# Side-chain changes in a minibinder against a Tenacibaculum Rieske protein

The starting design is a 90-residue minibinder that rests two helices against a Rieske domain-containing protein from Tenacibaculum, on a surface made of loops and strands. All structures and binding changes here are a computational model's predictions, and none has been measured.

The target, possibly one domain of the full protein: MKKVIVILFAILLYNCTDTNDDNNCFLGVVLNETVNLSNPQFINIQVPGGHTIANIGGRNIIIIRNNTSSFKAFDLQCPERNCTTPMTFDGLKLICPCTNKEYNSLNGSPIDGEGCFALEYNVIQVSNSALQISR

The starting binder: SQLRKRLLTANFEKFLAEKAENERQYPQLRVRAAELRRELAAAGGSTSPETQAKAEELAAIELMLEREPQFFQALDGEEQELRERLARMQ

Co-folded model of the target and the binder:
């Protein structure tokens, strides 16, 4: 139907925003994991406004729940790969402890200039109790 | 720098949009919870997969509703902090 075609086209436009999709700093990282939200380690993202850090598929990942249907996920490895300590999150930005570089929690962009983005994963809620996190 | 001010402004605008979306969503949760309560009561304690899924959905919604006052109080506080931070950057 015509409304479905318009919705599909709008979804494609969101995927075509001018984000840095060629994140050369994380070449070769692949992830496709399901997270069980009922697990006690995810208690902080069972409601909006929380975040949690977990090892998912061998990666340290922060998951942030922005509303009843919206999640963001970022890899906590410093994007310049010059630090073995995971980044921290202050509620607004990700911070590399080795360089003090800061990354926007909206899309991973570096706050003070050009360079590597933090790696954002795709997050889809597939049921009330399941997230799929992928790259 | 001007880049930092622009990024903080964009983050604040995103924060306000998420706050507004949450304000839209919570009334819908109340309606959905009432629907689920009626459907589960009509099922009379049946243990079908459909009934279990509805019970799990209701439990998740009830937790969100239980935490609603504290959540929106935190959002109001964060809004005030971001406004003050932006005002200091002018």
């Amino acid at each position: 139907m015509k409304k479905v075609i318009v919705i599909l086209f709008a979804i494609l436009l969101y995927n075509c925003t001018d984000t840095n999709d060629d994140n050369n700093c994380f070449l070769g990282v692949v992830l496709n994991e399901t997270v069980n939200l009922s697990n006690p380690q995810f208690i902080n993202i069972q409601v909006p406004g929380g975040h949690t850090i977990a090892n998912i598929g061998g990666r340290n990942i922060i998951i942030i729940r922005n509303n009843t249907s919206s999640f963001k996920a970022f890899d906590l490895q410093c994007p310049e790969r010059n630090c073995t300590t995971p980044m921290t999150f202050d509620g607004l930005k990700l911070i590399c402890p080795c360089t003090n570089k800061e990354y926007n929690s909206l899309n991973g962009s570096p706050i003070d200039g050009e360079g590597c983005f933090a790696l954002e994963y795709n997050v889809i809620q597939v049921s009330n109790s399941a997230l799929q996190i992928s790259r | 720098s001007q880049l930092r001010k622009r990024l903080l402004t964009a983050n604040f605008e995103k924060f306000l949009a998420e706050k507004a979306e949450n304000e839209r969503q919570y009334p819908q949760l109340r309606v959905r919870a009432a629907e689920l309560r009626r459907e589960l009561a009509a099922a009379g304690g049946s243990t079908s997969p459909e009934t279990q899924a509805k019970a799990e959905e209701l439990a998740a919604i009830e937790l969100m509703l239980e935490r609603e006052p504290q959540f929106f109080q935190a959002l109001d506080g964060e809004e005030q902090e971001l406004r003050e931070r932006l005002a200091r950057m002018q």

Along the binder's first helix, L3 and R4 lie against target D112, L7 meets target I111, and N11 and K14 rest on target L106. Farther on, binder E18, N22 and Q25 hydrogen-bond to the target stretch from N66 to S69, and binder L29 leans on target T68.

On the second helix, binder E57 touches target N128. Binder L63, M64 and F71 together cover target V47, P48 and G49, with M64 also reaching target T68, while binder L82 sits against target L92.

Each candidate is made from the template, meaning the best design so far, and is compared with it. Changes always refer to binder residues.

1. K14R and E21D together greatly weaken the predicted association with the target. In the template, binder K14 rests on target L106, and binder E21 only grazes target N67. The candidate cannot be placed reliably on the target, so its contacts are unknown. Both changes preserve charge, but arginine has a broader tip than lysine and aspartate is shorter than glutamate. Shape or reach may matter, though the loss cannot be assigned to either change. Neither is kept.

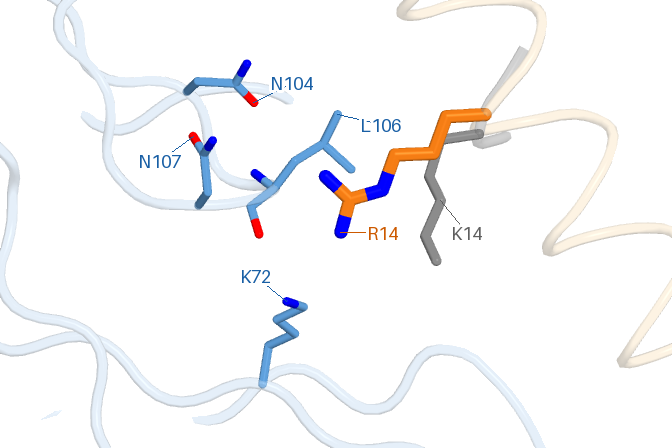
K14R overlaid on the template's pose near target K72, N104, L106 and N107, with the old side chain in gray, the new one in orange and target residues in blue. The close-ups each come from a single predicted structure, whose polar contacts are dashed; the text follows the consensus of the predictions, so the two can differ.

2. For Q25T, the prediction is much worse binding. Binder Q25 lies against target N67 and T68, hydrogen-bonding to the T68 backbone and to the side chains of T68 and S69. With threonine, the model finds no dependable bound arrangement. Threonine can also form hydrogen bonds, but it is shorter and branches close to the backbone, so it probably cannot reach the same partners. Q25 stays.

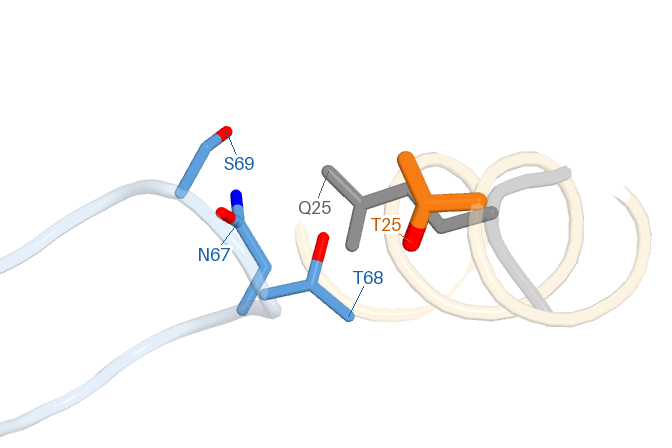
Q25T on the template's pose, beside target N67, T68 and S69.

3. Following Q25E, the modelled complex is far less stable, and the binder's position becomes uncertain. Glutamate has nearly the same size and shape as glutamine, so length alone does not seem to satisfy target T68 and S69. Glutamine's amide both donates and accepts hydrogen bonds, whereas glutamate's carboxylate only accepts them and carries a charge that is costly to remove from water. Either difference could explain the loss, and the change is dropped.

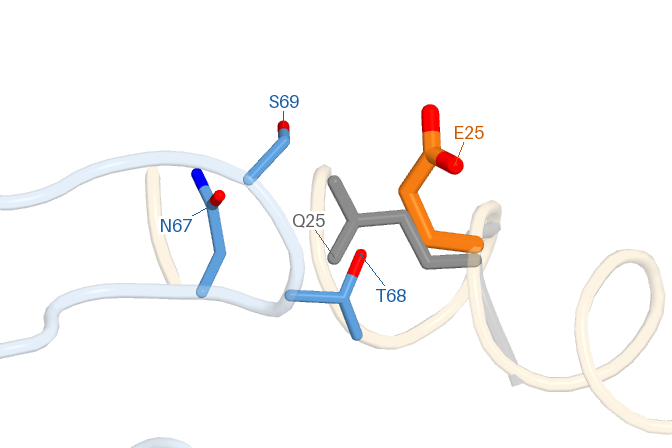
Q25E superimposed on the template, with target N67, T68 and S69.

4. F71I is expected to be highly detrimental to binding. The ring of binder F71, on the second helix, lies over target P48 and G49. Proline offers a nonpolar ring and glycine leaves the backbone exposed, making a good seat for a flat aromatic group. The candidate gives no trustworthy structure of the complex, but the smaller, branched isoleucine plausibly fails to cover this patch despite being hydrophobic. The template keeps F71.

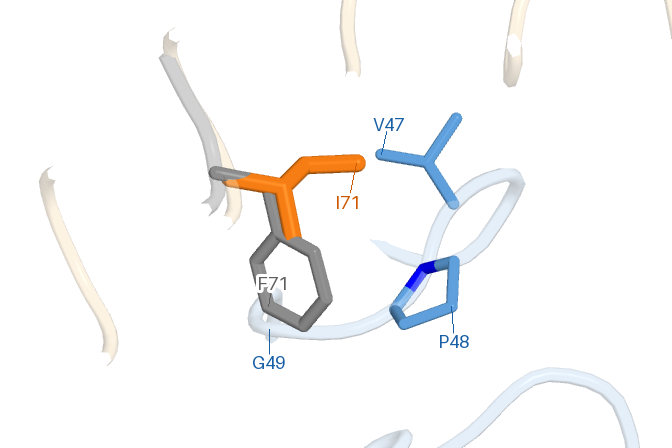
F71I on the template's pose, next to target V47, P48 and G49.

5. With Y26E, the binder is predicted to hold the target much less tightly. Binder Y26, on the first helix, only brushes target P48 and T68 in the template, and the candidate has no reliable placement. Such light contact does not explain so large a loss. The ring may shelter neighboring contacts or support the binder's fold, or a negative charge may be unwelcome here. Y26 is retained.

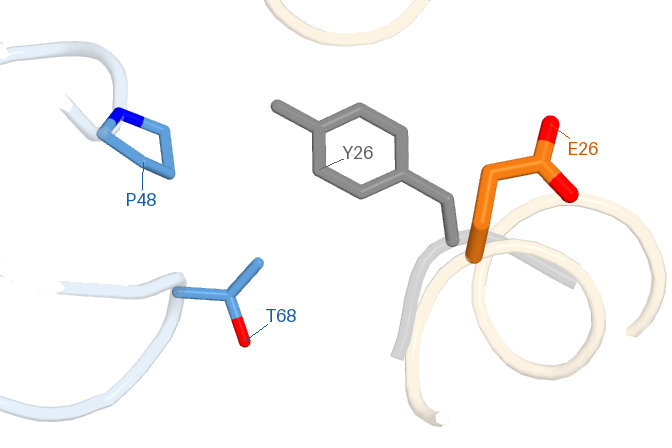
Y26E overlaid on the template near target P48 and T68.

6. Combining L7I with E57H sharply weakens the computed association. In the template, binder L7 touches target I111 and binder E57 touches target N128, but where their replacements would sit is unclear. Isoleucine favors helices less than leucine does, and histidine swaps a flexible acid for a ring. Either could be responsible, since the two are tested only together. The starting design remains the template.

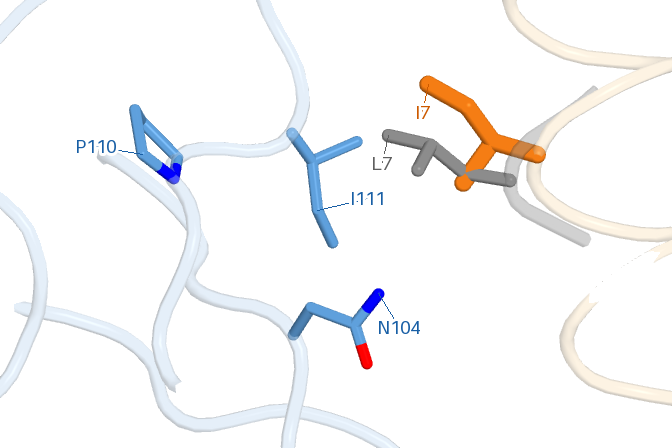
L7I on the template's pose, among target N104, P110 and I111.

7. For L7N, the model's call is much better binding. Leucine offers only nonpolar contact with target I111. Asparagine still touches that residue and adds hydrogen bonds to the backbone of target P110 and I111, while binder L3 gains contact with target G113. Loops often leave backbone groups available for hydrogen bonding, and the likely reason for the gain is that a small amide can pair with them where leucine cannot. This candidate becomes the template.

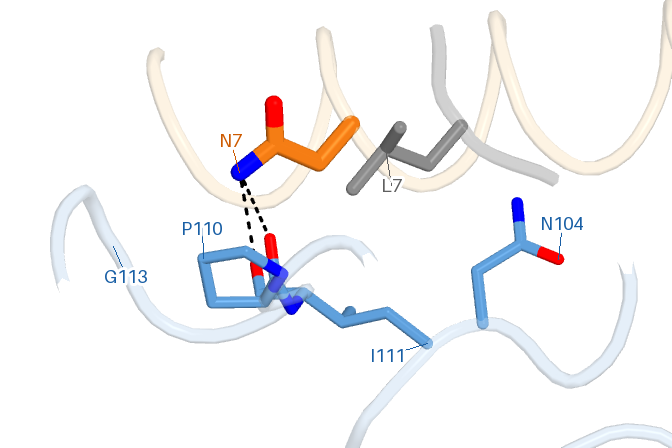
L7N with target N104, P110, I111 and G113.

8. After L3R, the predicted complex is about equally stable. Near the start of the first helix, leucine's contact with target G113 gives way to an arginine that lies along target E114 and forms a salt bridge with it. Binder E18 also gains a hydrogen bond to target N66 and contact with target N67. The added contacts bring no clear benefit, perhaps because a salt bridge at the edge of an interface competes with water and restrains a flexible side chain. L3 stays.

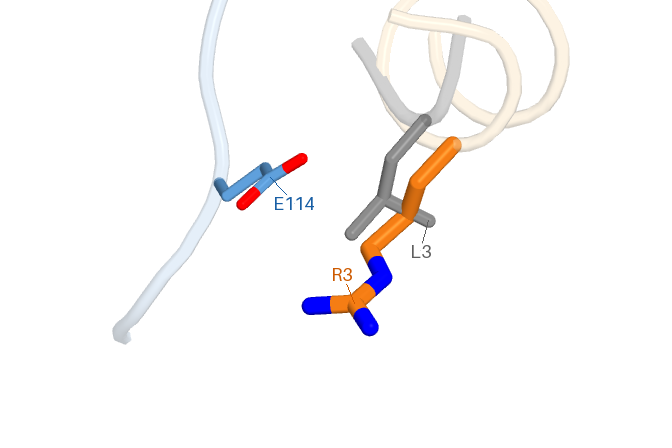
L3R beside target E114, with the old binder overlaid on the new pose.

9. Q25E, now in the template carrying N7, is again predicted to be very harmful to binding. Here binder Q25 hydrogen-bonds to target N67, T68 and S69, including the T68 backbone. With glutamate, no convincing complex emerges. The gain at position 7 apparently cannot make up for disturbing this site farther along the helix, and the change is discarded.

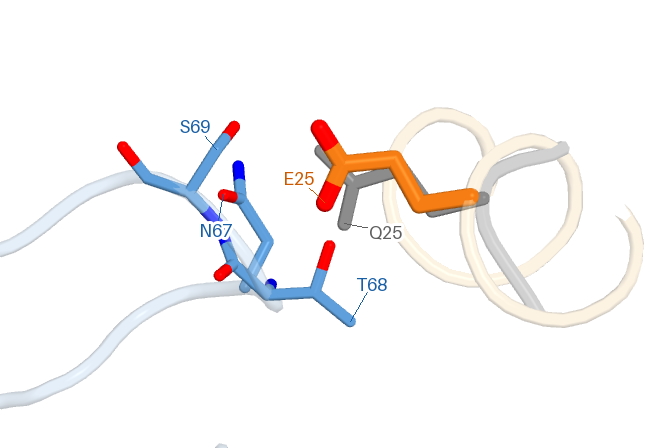
Q25E on the pose of the N7 template, facing target N67, T68 and S69.

10. With Q25I, the binder appears in the model to bind far less tightly. Isoleucine's side chain cannot form any of glutamine's hydrogen bonds to target N67, T68 and S69. The candidate's placement is unresolved, but in the template's arrangement it would put a hydrocarbon against polar groups, probably leaving them short of partners. The template is unchanged.

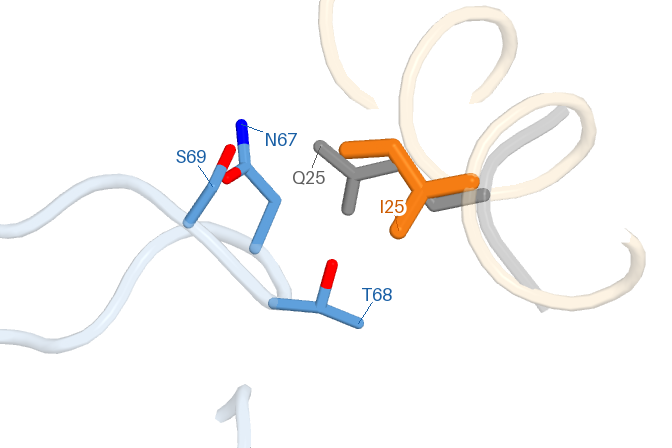
Q25I superimposed on the template beside target N67, T68 and S69.

11. Relative to the template, Q25F severely weakens the predicted association, and the binder has no well-defined position. Phenylalanine offers plenty of surface for contact with target N67 and T68, but it lacks the amide and may crowd the loop. Its failure alongside threonine, glutamate and isoleucine suggests that the site depends on glutamine's combination of reach, neutrality and hydrogen bonding. Q25 is kept.

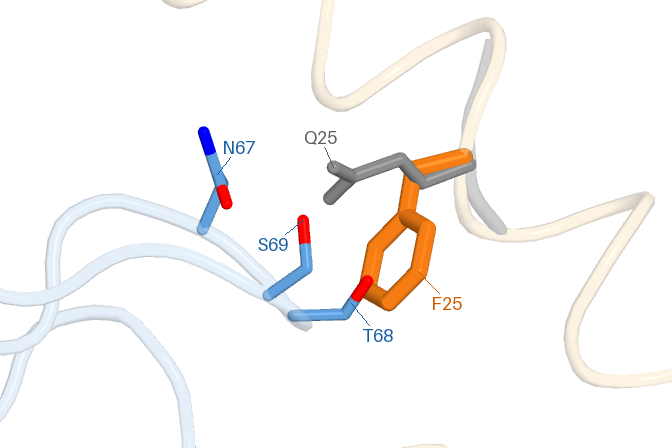
Q25F on the template's pose, with target N67, T68 and S69 alongside.

12. For R67T, the computed verdict is better binding. This second-helix position only skims target V47, whether it holds arginine or threonine, so its own contacts do not explain the gain. Elsewhere, binder E18 picks up a hydrogen bond to target N66, although that bond also appears with L3R without a clear benefit. Removing a long, charged side chain may let the neighboring residues settle more comfortably. T67 joins N7 in the template.

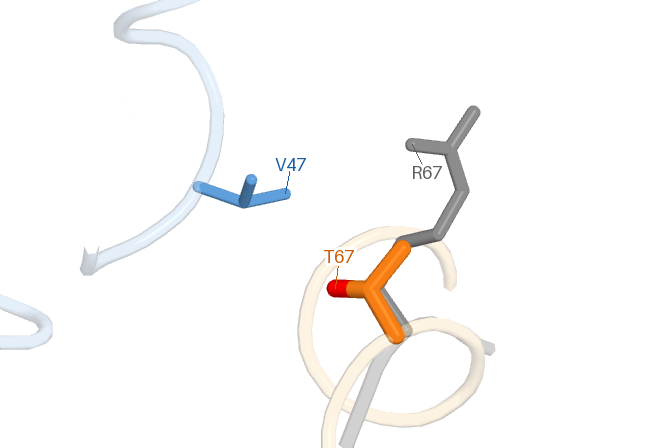
R67T near target V47.

13. Following E78L, the modelled complex is about as stable as before. Binder E78, on the second helix, makes only glancing contact with target G91 and L92, and leucine just grazes G91. Binder R4 gains contact with target I111. The acid seems to contribute little, and a hydrophobic replacement that hardly reaches the target seems to add little in return. The change is not carried forward.

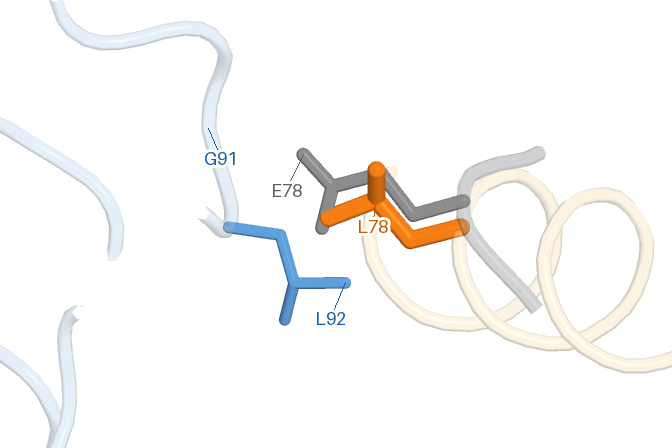
E78L beside target G91 and L92.

14. L3H is likely neutral for binding, according to the model. Leucine rests against target G113, whereas histidine lies at the fringe of target G113 and E114. Loosening this contact has no evident cost. With leucine, arginine and histidine all faring similarly, position 3 looks like a tolerant edge of the interface. The template keeps leucine.

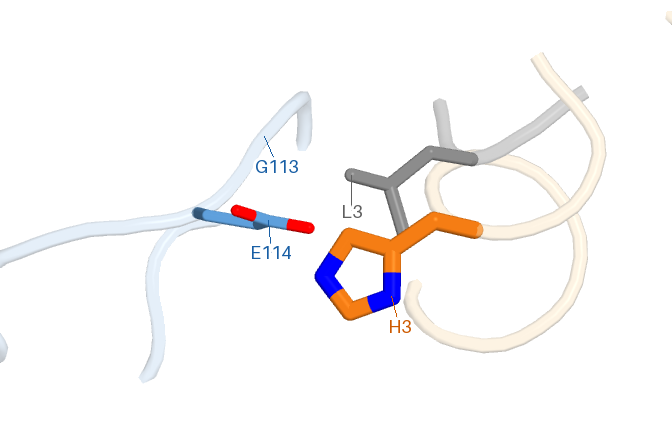
L3H next to target G113 and E114.

15. With Q25I and E78Y together, the binder is expected to bind much less tightly. The pair removes the glutamine that hydrogen-bonds to target N67, T68 and S69, and puts a ring where binder E78 brushes target G91 and L92. The new contacts cannot be read with confidence. Because Q25I alone causes a large loss in candidate 10, it is the probable cause here, and the result says little about tyrosine. The candidate is set aside.

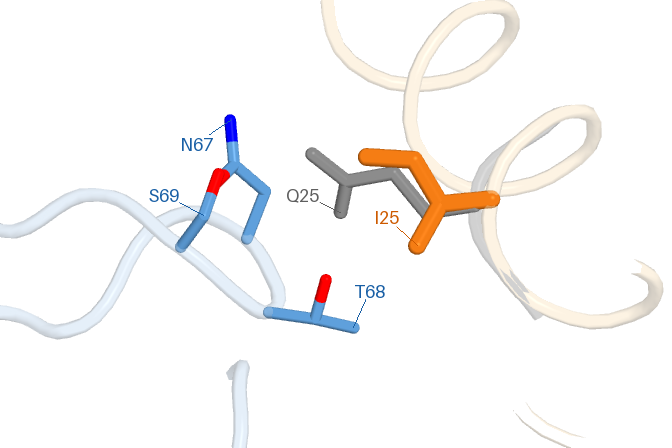
Q25I overlaid on the template's pose at target N67, T68 and S69.

16. Made in the current template, Y26E greatly weakens the modelled association. Binder Y26 now sits against target P48 and T68, and this time the candidate can be placed on the target. Its glutamate makes no consistent contact there. Binder L3 shifts from target G113 to E114, binder N7 stops resting on target I111, and binder L82 leaves target L92. A new salt bridge between binder R85 and target D112 does not compensate. These distant effects suggest that the tyrosine helps seat the whole binder, and it stays.

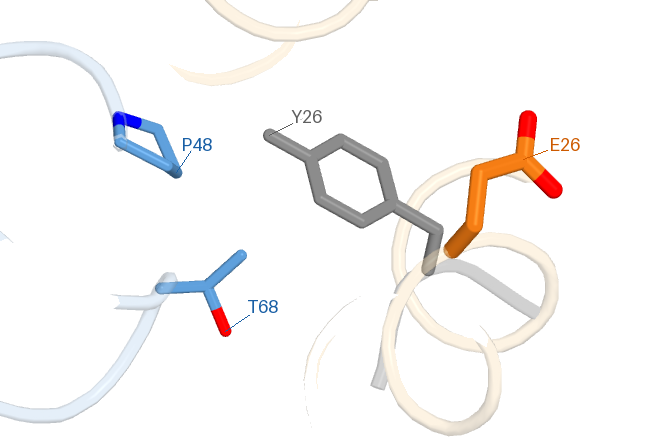
Y26E with target P48 and T68.

17. For K14M with E78Y, the prediction is better binding. Binder K14 touches target N107 in this template, while methionine lies against both L106 and N107. Tyrosine at position 78 settles onto target G91 and L92, which glutamate scarcely reaches. The start of the first helix adjusts too: binder L8 gains a backbone-to-backbone hydrogen bond with target I111, binder N7 moves from target I111 to D112, and binder L3 moves from target G113 to E114. Better coverage of the target's leucines is a plausible explanation, but neither change is tested alone, so the credit belongs to the pair. Both enter the template.

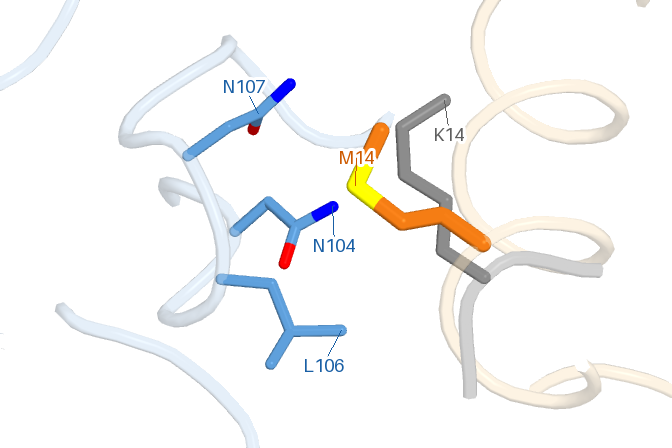
K14M among target N104, L106 and N107.

18. Following L8F, the computed stability of the complex is essentially unchanged. Phenylalanine preserves leucine's contact with target D112 and its backbone hydrogen bond to target I111, which needs no particular side chain. The ring adds contact with I111, but binder N7 loses contact with target D112. The gain and loss may cancel, and L8 is retained.

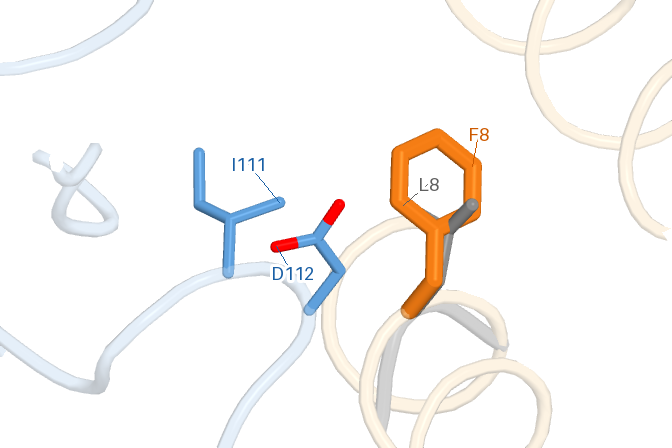
L8F beside target I111 and D112.

The best design overall is candidate 17, which carries L7N, K14M, R67T and E78Y and is predicted to bind far better than the start.

Its sequence: SQLRKRNLTANFEMFLAEKAENERQYPQLRVRAAELRRELAAAGGSTSPETQAKAEELAAIELMLETEPQFFQALDGYEQELRERLARMQ

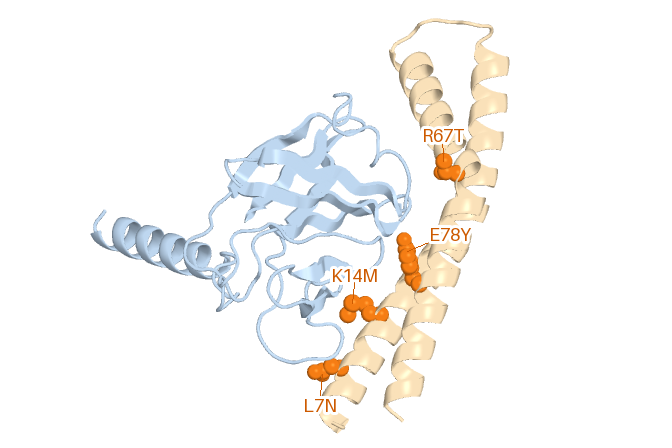
The whole final complex, with the target in pale blue, the binder in pale orange and the side chains that differ from the start as orange spheres.

So what does this target want from a binder? The predictions favor neutral amides facing its loops. The clearest case is binder Q25, against target N67, T68 and S69, where every replacement tried brings a large predicted loss. At binder position 7, asparagine is strongly favored over leucine, although its partners vary. In the final, confidently modelled interface, it hydrogen-bonds to the backbone of target G113, while binder N11 bonds to the backbone of target P110 and I111.

The predictions also favor aromatic rings around target P48, supplied by binder Y26 and F71. Binder M14 and Y78 are favored as a pair, covering target L106 and N107 and target G91 and L92, respectively. Threonine is preferred to arginine at binder position 67, for reasons the contacts leave open.

The changes to avoid, on these predictions, are a shorter, acidic or hydrophobic residue at binder position 25, glutamate at 26 and isoleucine at 71, along with the pairs K14R with E21D and L7I with E57H. Binder positions 3 and 8 tolerate the replacements tried, but neither an added salt bridge at 3 nor a larger side chain at 8 improves predicted binding.